The target is the bacterial UPF0102 protein DRP43_04095: MNNEGKRGEKIASSFLTKRGYRIIDRNFRFGRRGEIDIIATYKKSLIFIEVKMRNNGKYGDAIYSINKTKIRRIIKTAKYFLVKNRLYNEIDVRFDVITIDYKNGQEQVKHIINAFKGAI

The starting design is a 67-residue minibinder: DNQGFYQALVLLAMGGKGSEDRAVRRVAAAPDPRATLRALRRYYRENGASPAERRFLRRLERAVAAQ

The predicted pose of the binder on its target:
């Protein structure tokens, strides 16, 4: 992961922690099949979070720039985490996206709750 | 490596009656309960612990010591 990716995850982690999320893992990998940027708990739910870092630029697509292939890989990786740790069917799960954009020289963090559904 | 660690954190986040007992049992059944306990103590030191989480740690400490 490059320095921009690491910076984005640190920003997202701080954002989530300030809002009562408990981060339990970062950069969880399922071999070469997928990766989840942040895994957290919040109010009896397990949340799988994708972080997207964008430079200040064009509006309109930052929130929904995750393609279907990436979504499938995230869902597959989340299922692997649940099975590996014997947590399948133990807790409600949710998939979120955090976007980090720069506007007027400032970081703009958006948290998209339930950004997509996974059949887990 | 970290199965007991994640199980404890998730079970405690769910809460409810018996969640602490389940978490203690899951960590005690892990391959290295003492290493898992050390990792959990470090996690809560860095991230803070609720009263329920502190109670869990005390119970886990007793369970591991009795082994």

The site spans the target's strands, a helix and nearby loops. It offers hydrophobic side chains, including Ile24, Phe81, Leu87 and Ile91, among polar and charged ones such as Arg22, Asp25, Asn85, Arg86 and Glu90. The binder lays its first helix across this surface, with its other helices reaching in alongside. All structures and binding outcomes here come from computer prediction, not measurement.

The first design changes binder Gln3 to Met and Arg26 to Leu, and the predicted outcome is a loss of binding. Gln3, in the opening loop, had hydrogen-bonded to the backbone of target Lys84, while Arg26, on helix 2, formed a salt bridge with target Glu90. Neither greasy replacement can do the same, and the starting design stays.

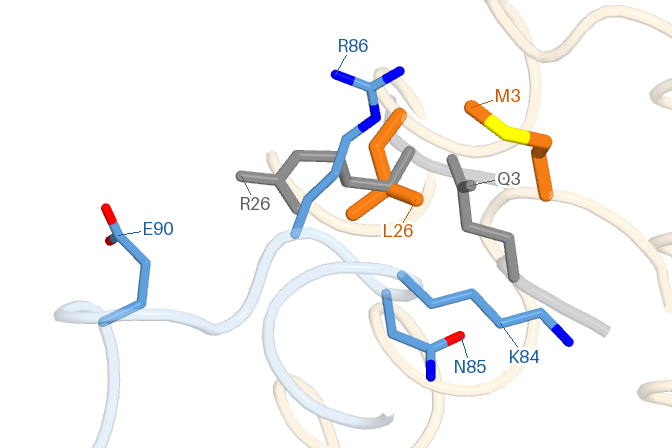
Gln3 to Met and Arg26 to Leu near target Lys84 and Glu90, with old side chains gray, new ones orange and target residues blue. Here and below, any dashes link polar atoms that lie close in one sampled model; only those that persist from model to model count as bonds in the text.

With Leu9 to Pro and Val10 to Thr, affinity is estimated to be far lower than the starting design's. No reliable pose emerges. Leu9 had rested against target Ile24, and Val10 against target Leu87 and Ile91. Proline probably disrupts helix 1, and threonine brings a hydroxyl to an oily patch.

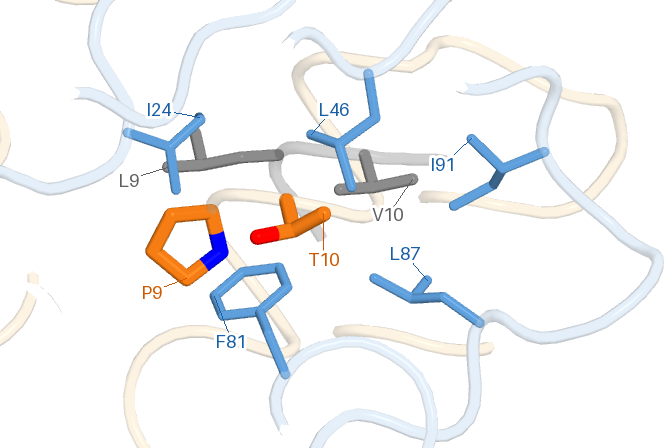
Leu9 to Pro and Val10 to Thr near target Ile24, Leu87 and Ile91.

After Asn2 to Glu and Gln3 to Lys, the binder is expected to hold on much more loosely. Asn2 had only grazed target Asn85, while Gln3 had its bond to the target backbone. The model cannot place the new binder confidently, so the contacts leave the cause open.

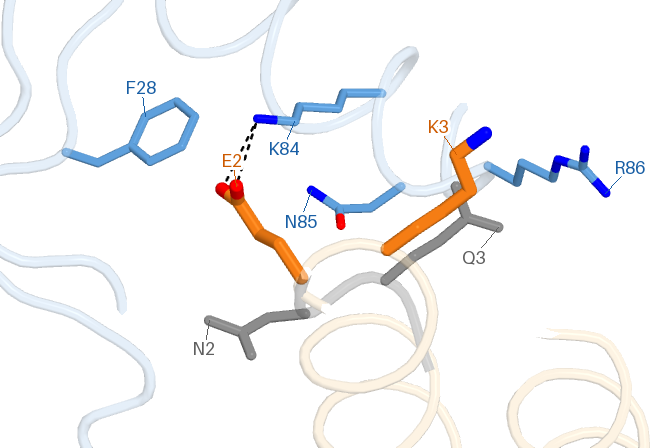
Asn2 to Glu and Gln3 to Lys near target Lys84 and Asn85.

Changing Asn47 to Phe and Glu53 to Ile brings a large predicted loss of binding, again with an uncertain pose. Asn47, on helix 3, had brushed target Arg22, and Glu53, on helix 4, had formed a salt bridge with it. Hydrophobic replacements leave that positive charge without its partner.

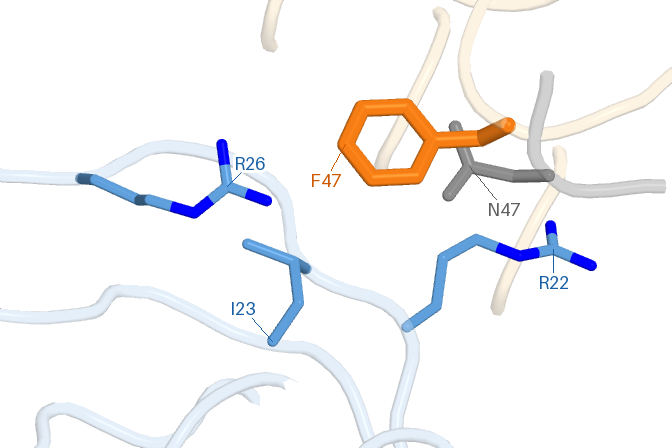
Asn47 to Phe near target Arg22 and Ile23.

For Tyr6 to Asn with Gly48 to Arg, estimated affinity is far lower. Tyr6 had lain against target Ile24, Asp25, Phe81 and Asn85, hydrogen-bonding to Asp25. The smaller Asn keeps only Phe81. In the loop, Arg48 loses the backbone hydrogen bond that glycine made to target Arg22.

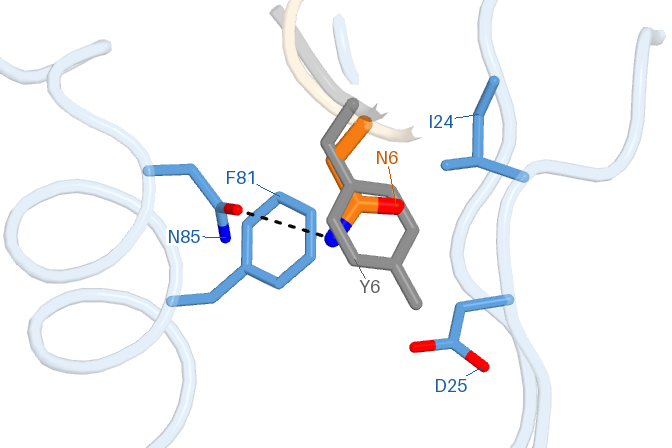
Tyr6 to Asn near target Ile24, Asp25, Phe81 and Asn85.

After Asn47 to Met and Glu53 to Arg, the modelled grip is looser. Met47 settles against target Arg22, but Arg53 puts a like charge beside it, probably replacing attraction with repulsion. Binder Gly48 also loses its hydrogen bond, and the binder's own Arg22 its salt bridge to target Glu90.

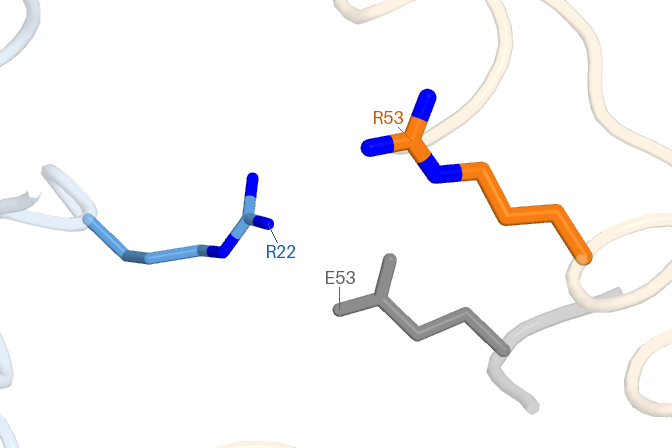
Glu53 to Arg near target Arg22, with the old binder overlaid on the new pose.

The predicted outcome of Met14 to Leu with Ala39 to Ser is a large gain in binding. Met14, on helix 1, had touched target Glu90 and Ile91, and Leu14 keeps just Ile91. Position 39 makes no lasting contact either way. Leucine's compact, branched shape may suit this spot, though the contacts alone do not explain the gain. Both edits carry forward in the best design so far.

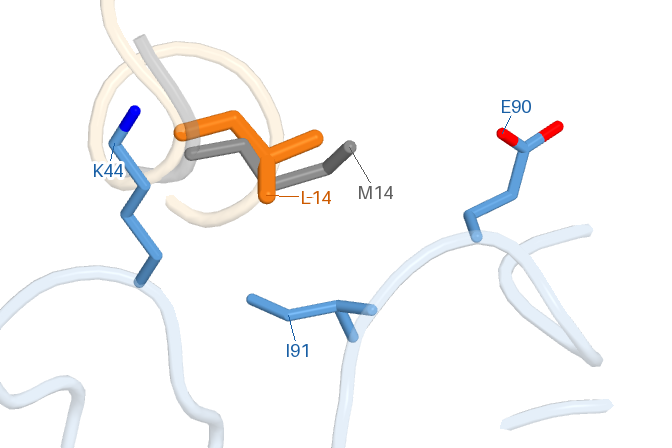
Met14 to Leu near target Glu90 and Ile91.

With Tyr6 to Asn and Glu53 to Tyr, estimated affinity falls far below that of the best design so far. Asn6 hydrogen-bonds to target Asn85 but gives up target Asp25, and Tyr53 loses the salt bridge to target Arg22. Binder Arg26 also ends up near the like-charged target Arg86.

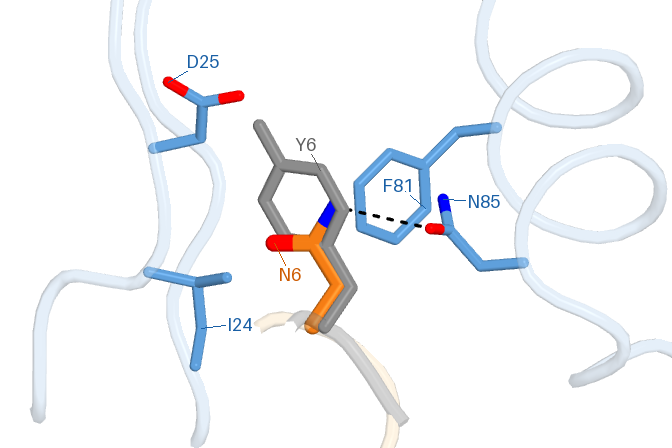
Tyr6 to Asn near target Asp25, Phe81 and Asn85.

After Gln7 to Glu and Glu53 to Asp, the binder is predicted to hold on more loosely. Asp53 keeps the salt bridge, but Glu7 loses glutamine's hydrogen bond to the backbone of target Asn85, plausibly because a carboxylate has no hydrogen to donate. Binder Arg26 again sits close to target Arg86.

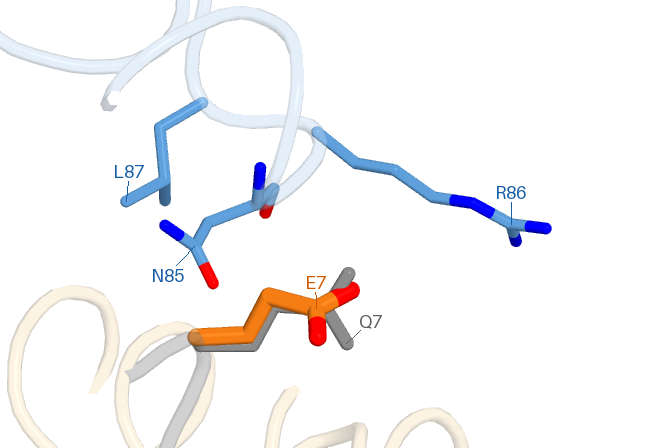
Gln7 to Glu near target Asn85, Arg86 and Leu87.

Asn2 to His with Leu14 to Val gives a large computed loss of binding. His2 stays clear of the target, while Val14 adds target Thr41, Lys44 and Ser45 to its contact with Ile91. Elsewhere, binder Val10 loses target Ile91 and Gln3 loses its hydrogen bond. Touching more residues need not mean a better fit.

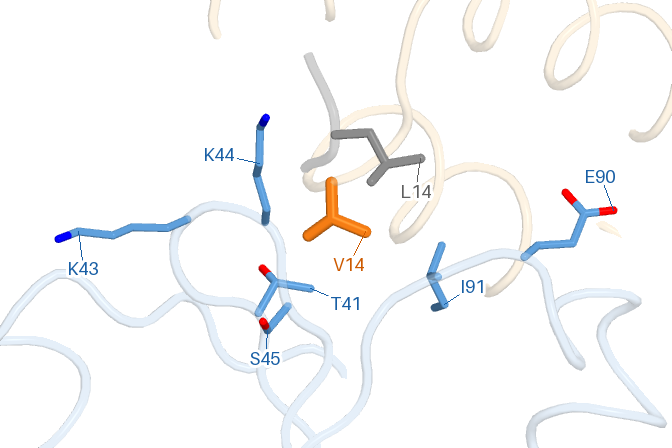
Leu14 to Val near target Thr41, Lys44, Ser45 and Ile91.

The variant with Tyr6 to Ile and Ala49 to Trp has a lower estimated affinity. Ile6 meets target Ile24, Phe81 and Asn85, but has no hydroxyl to offer target Asp25. Trp49, for all its bulk, only skims target Arg22, as alanine did.

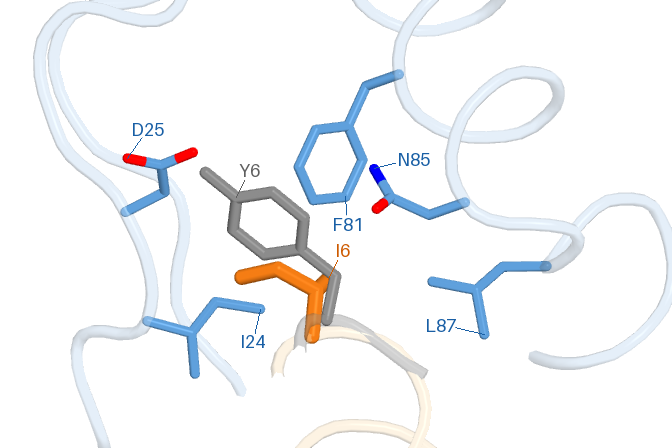
Tyr6 to Ile near target Ile24, Asp25, Phe81 and Asn85.

After Gly4 to Ala and Tyr6 to Leu, the expected hold is much looser, and the model finds no dependable pose. Gly4 had no regular target contact. Leu6 lacks both tyrosine's ring and its hydroxyl, a likely cost, though the loop edit may contribute.

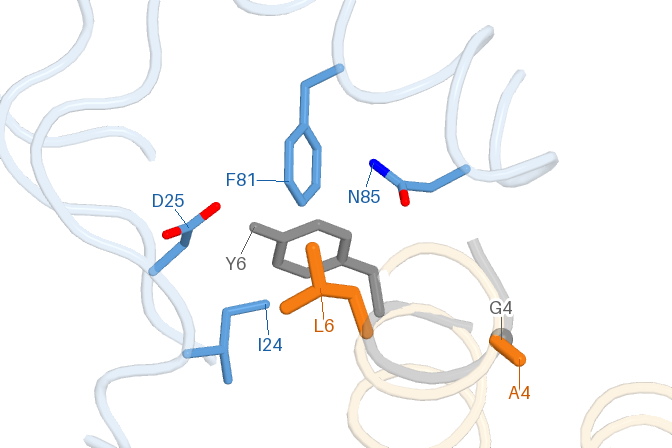
Gly4 to Ala and Tyr6 to Leu near target Asp25, Phe81 and Asn85.

Gln7 to Leu with Arg26 to Lys leads to a predicted loss of binding. Leu7 still touches target Leu87 but cannot hydrogen-bond to the backbone of target Asn85. Lys26 keeps the positive charge, yet loses arginine's links to target Glu90 and the backbone of target Arg86.

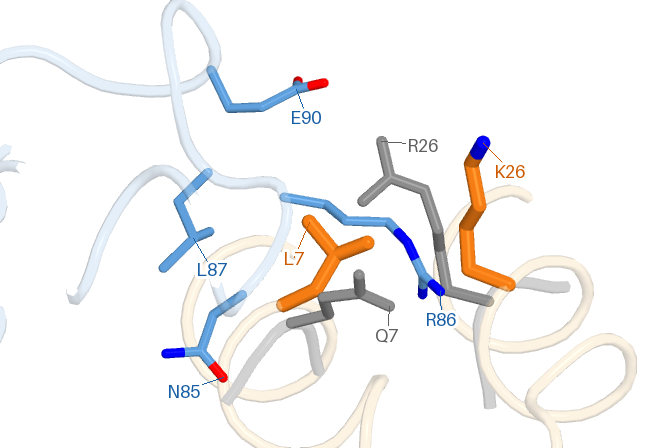
Gln7 to Leu and Arg26 to Lys near target Asn85, Arg86, Leu87 and Glu90.

With Ala13 to Gly and Arg26 to Glu, affinity is estimated to be higher than that of the best design so far. Glu26 forms a salt bridge with target Arg86 in place of the old one with target Glu90. Gly13 eases off target Thr41, and binder Val10 shifts from target Ile91 to Leu46 and Phe81. The new charge pairing or the resettled helix could be responsible, despite lost hydrogen bonds from binder Gln3 and Gly48. Both edits carry forward.

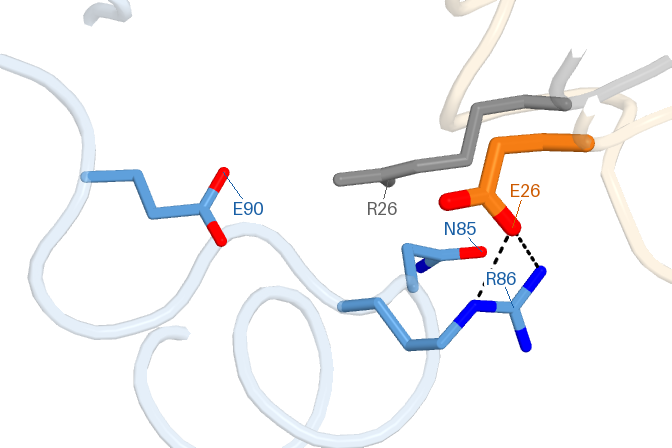
Arg26 to Glu near target Arg86 and Glu90.

After Leu9 to Glu and Leu14 to Met, the modelled hold is much looser than that of the best design so far. Leu14 had come to nestle among target Thr41, Lys44, Ser45 and Ile91, and Met keeps only Ile91. Glu9 still touches target Ile24, but a charge is probably a poor match for that hydrophobic side chain.

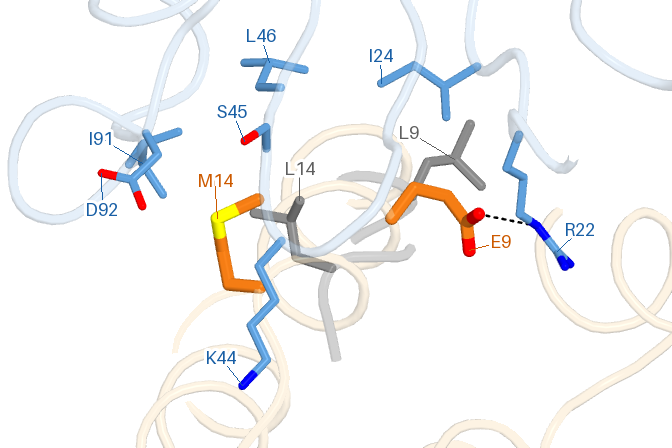
Leu9 to Glu and Leu14 to Met near target Ile24, Lys44, Ser45 and Ile91.

The computed outcome of Gln3 to Leu with Glu53 to Lys is a large loss of binding. Gln3 was by now only brushing target Arg86, and Leu3 makes no lasting contact. The likelier cause is Lys53, whose reversed charge gives up the salt bridge to target Arg22.

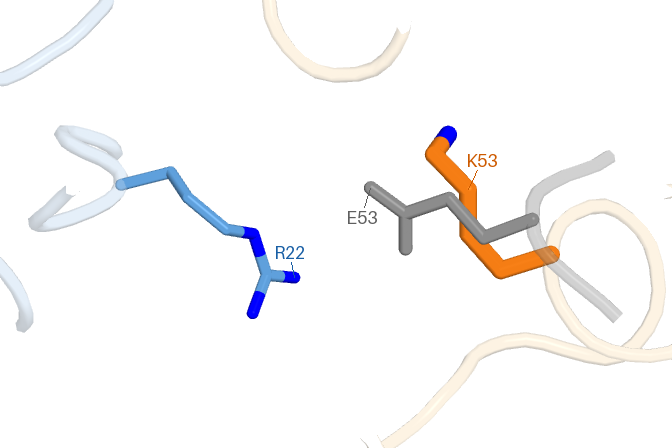
Glu53 to Lys near target Arg22.

For Gln7 to Ser with Glu26 to Asp, estimated affinity is far lower. Ser7 loses the hydrogen bond to target Asn85 and the contact with target Leu87, while Asp26 no longer pairs with target Arg86. Both side chains are shorter, and they probably lack the reach.

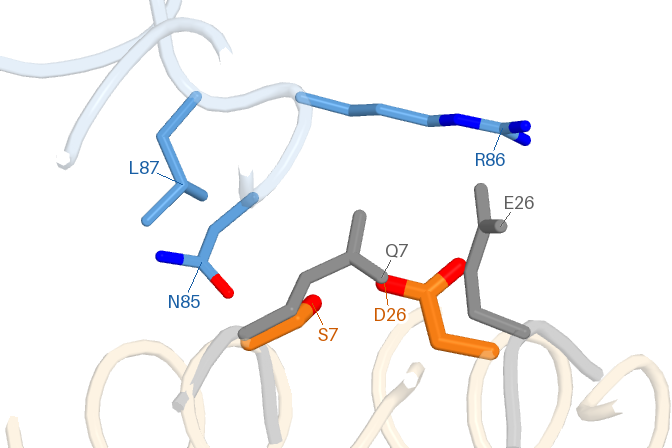
Gln7 to Ser and Glu26 to Asp near target Asn85, Arg86 and Leu87.

After Leu14 to Met and Tyr44 to Gln, the binder is predicted to grip much more loosely. Met14 again keeps only target Ile91, and Gln44, on helix 3, loses a faint contact with target Arg22. Binder Leu11 also slips off target Leu87, suggesting that helix 1 sits less snugly.

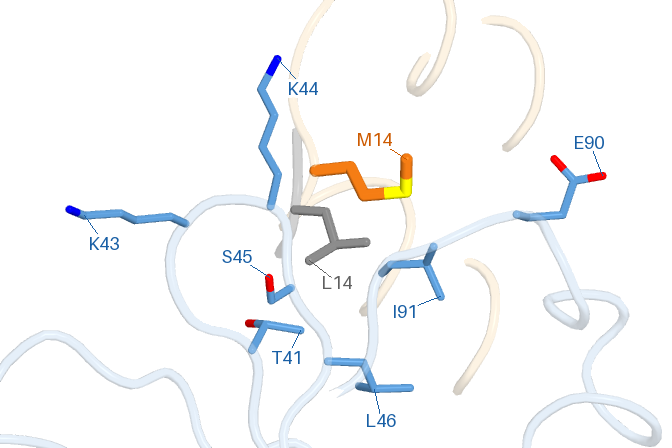
Leu14 to Met near target Thr41, Lys44, Ser45 and Ile91.

Asn2 to Ser with Gln7 to Glu brings a large predicted loss of binding. Position 2 is away from the target before and after. Glu7, the likelier cause, again loses the backbone hydrogen bond and now only skims target Asn85, Arg86 and Leu87.

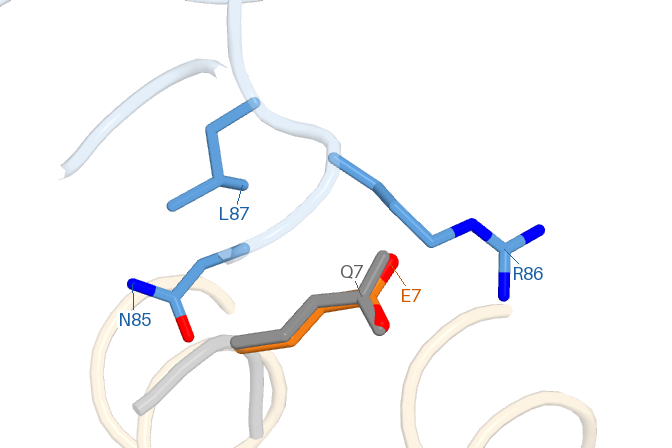
Gln7 to Glu near target Asn85, Arg86 and Leu87.

The best design overall carries Ala13 to Gly, Met14 to Leu, Arg26 to Glu and Ala39 to Ser. It is predicted to bind far better than the start, with a confidently modelled interface: DNQGFYQALVLLGLGGKGSEDRAVREVAAAPDPRATLRSLRRYYRENGASPAERRFLRRLERAVAAQ

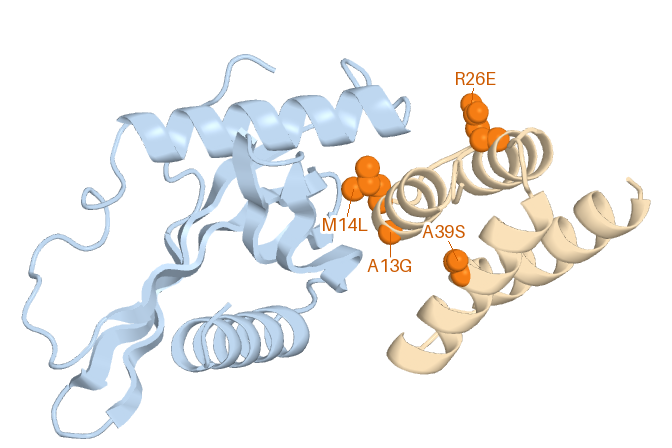
The final complex, with the target pale blue, the binder pale orange and the changed side chains as orange spheres.

Because edits came in pairs, lessons about single positions are inferences. The predictions favor an unbroken first helix with hydrophobic side chains at binder positions 9, 10 and 11, covering target Ile24, Leu46, Phe81 and Leu87. At position 14 they favor Leu over Met or Val, beside target Thr41 and Ile91. On the same helix, Tyr6 supplies a ring for target Phe81 and a hydroxyl for target Asp25, while Gln7 has the length and the donor to reach the backbone of target Asn85.

Around that core, the predictions favor matched charges: binder Glu53 against target Arg22, binder Glu26 against target Arg86, and binder Arg22 against target Glu90. Binder Tyr43 adds a hydrogen bond to the backbone of target Ile23. They disfavor proline in the first helix, polar or charged groups at positions 9 and 10, replacing Tyr6 or Gln7, shortening Glu26, and giving up the negative charge at position 53.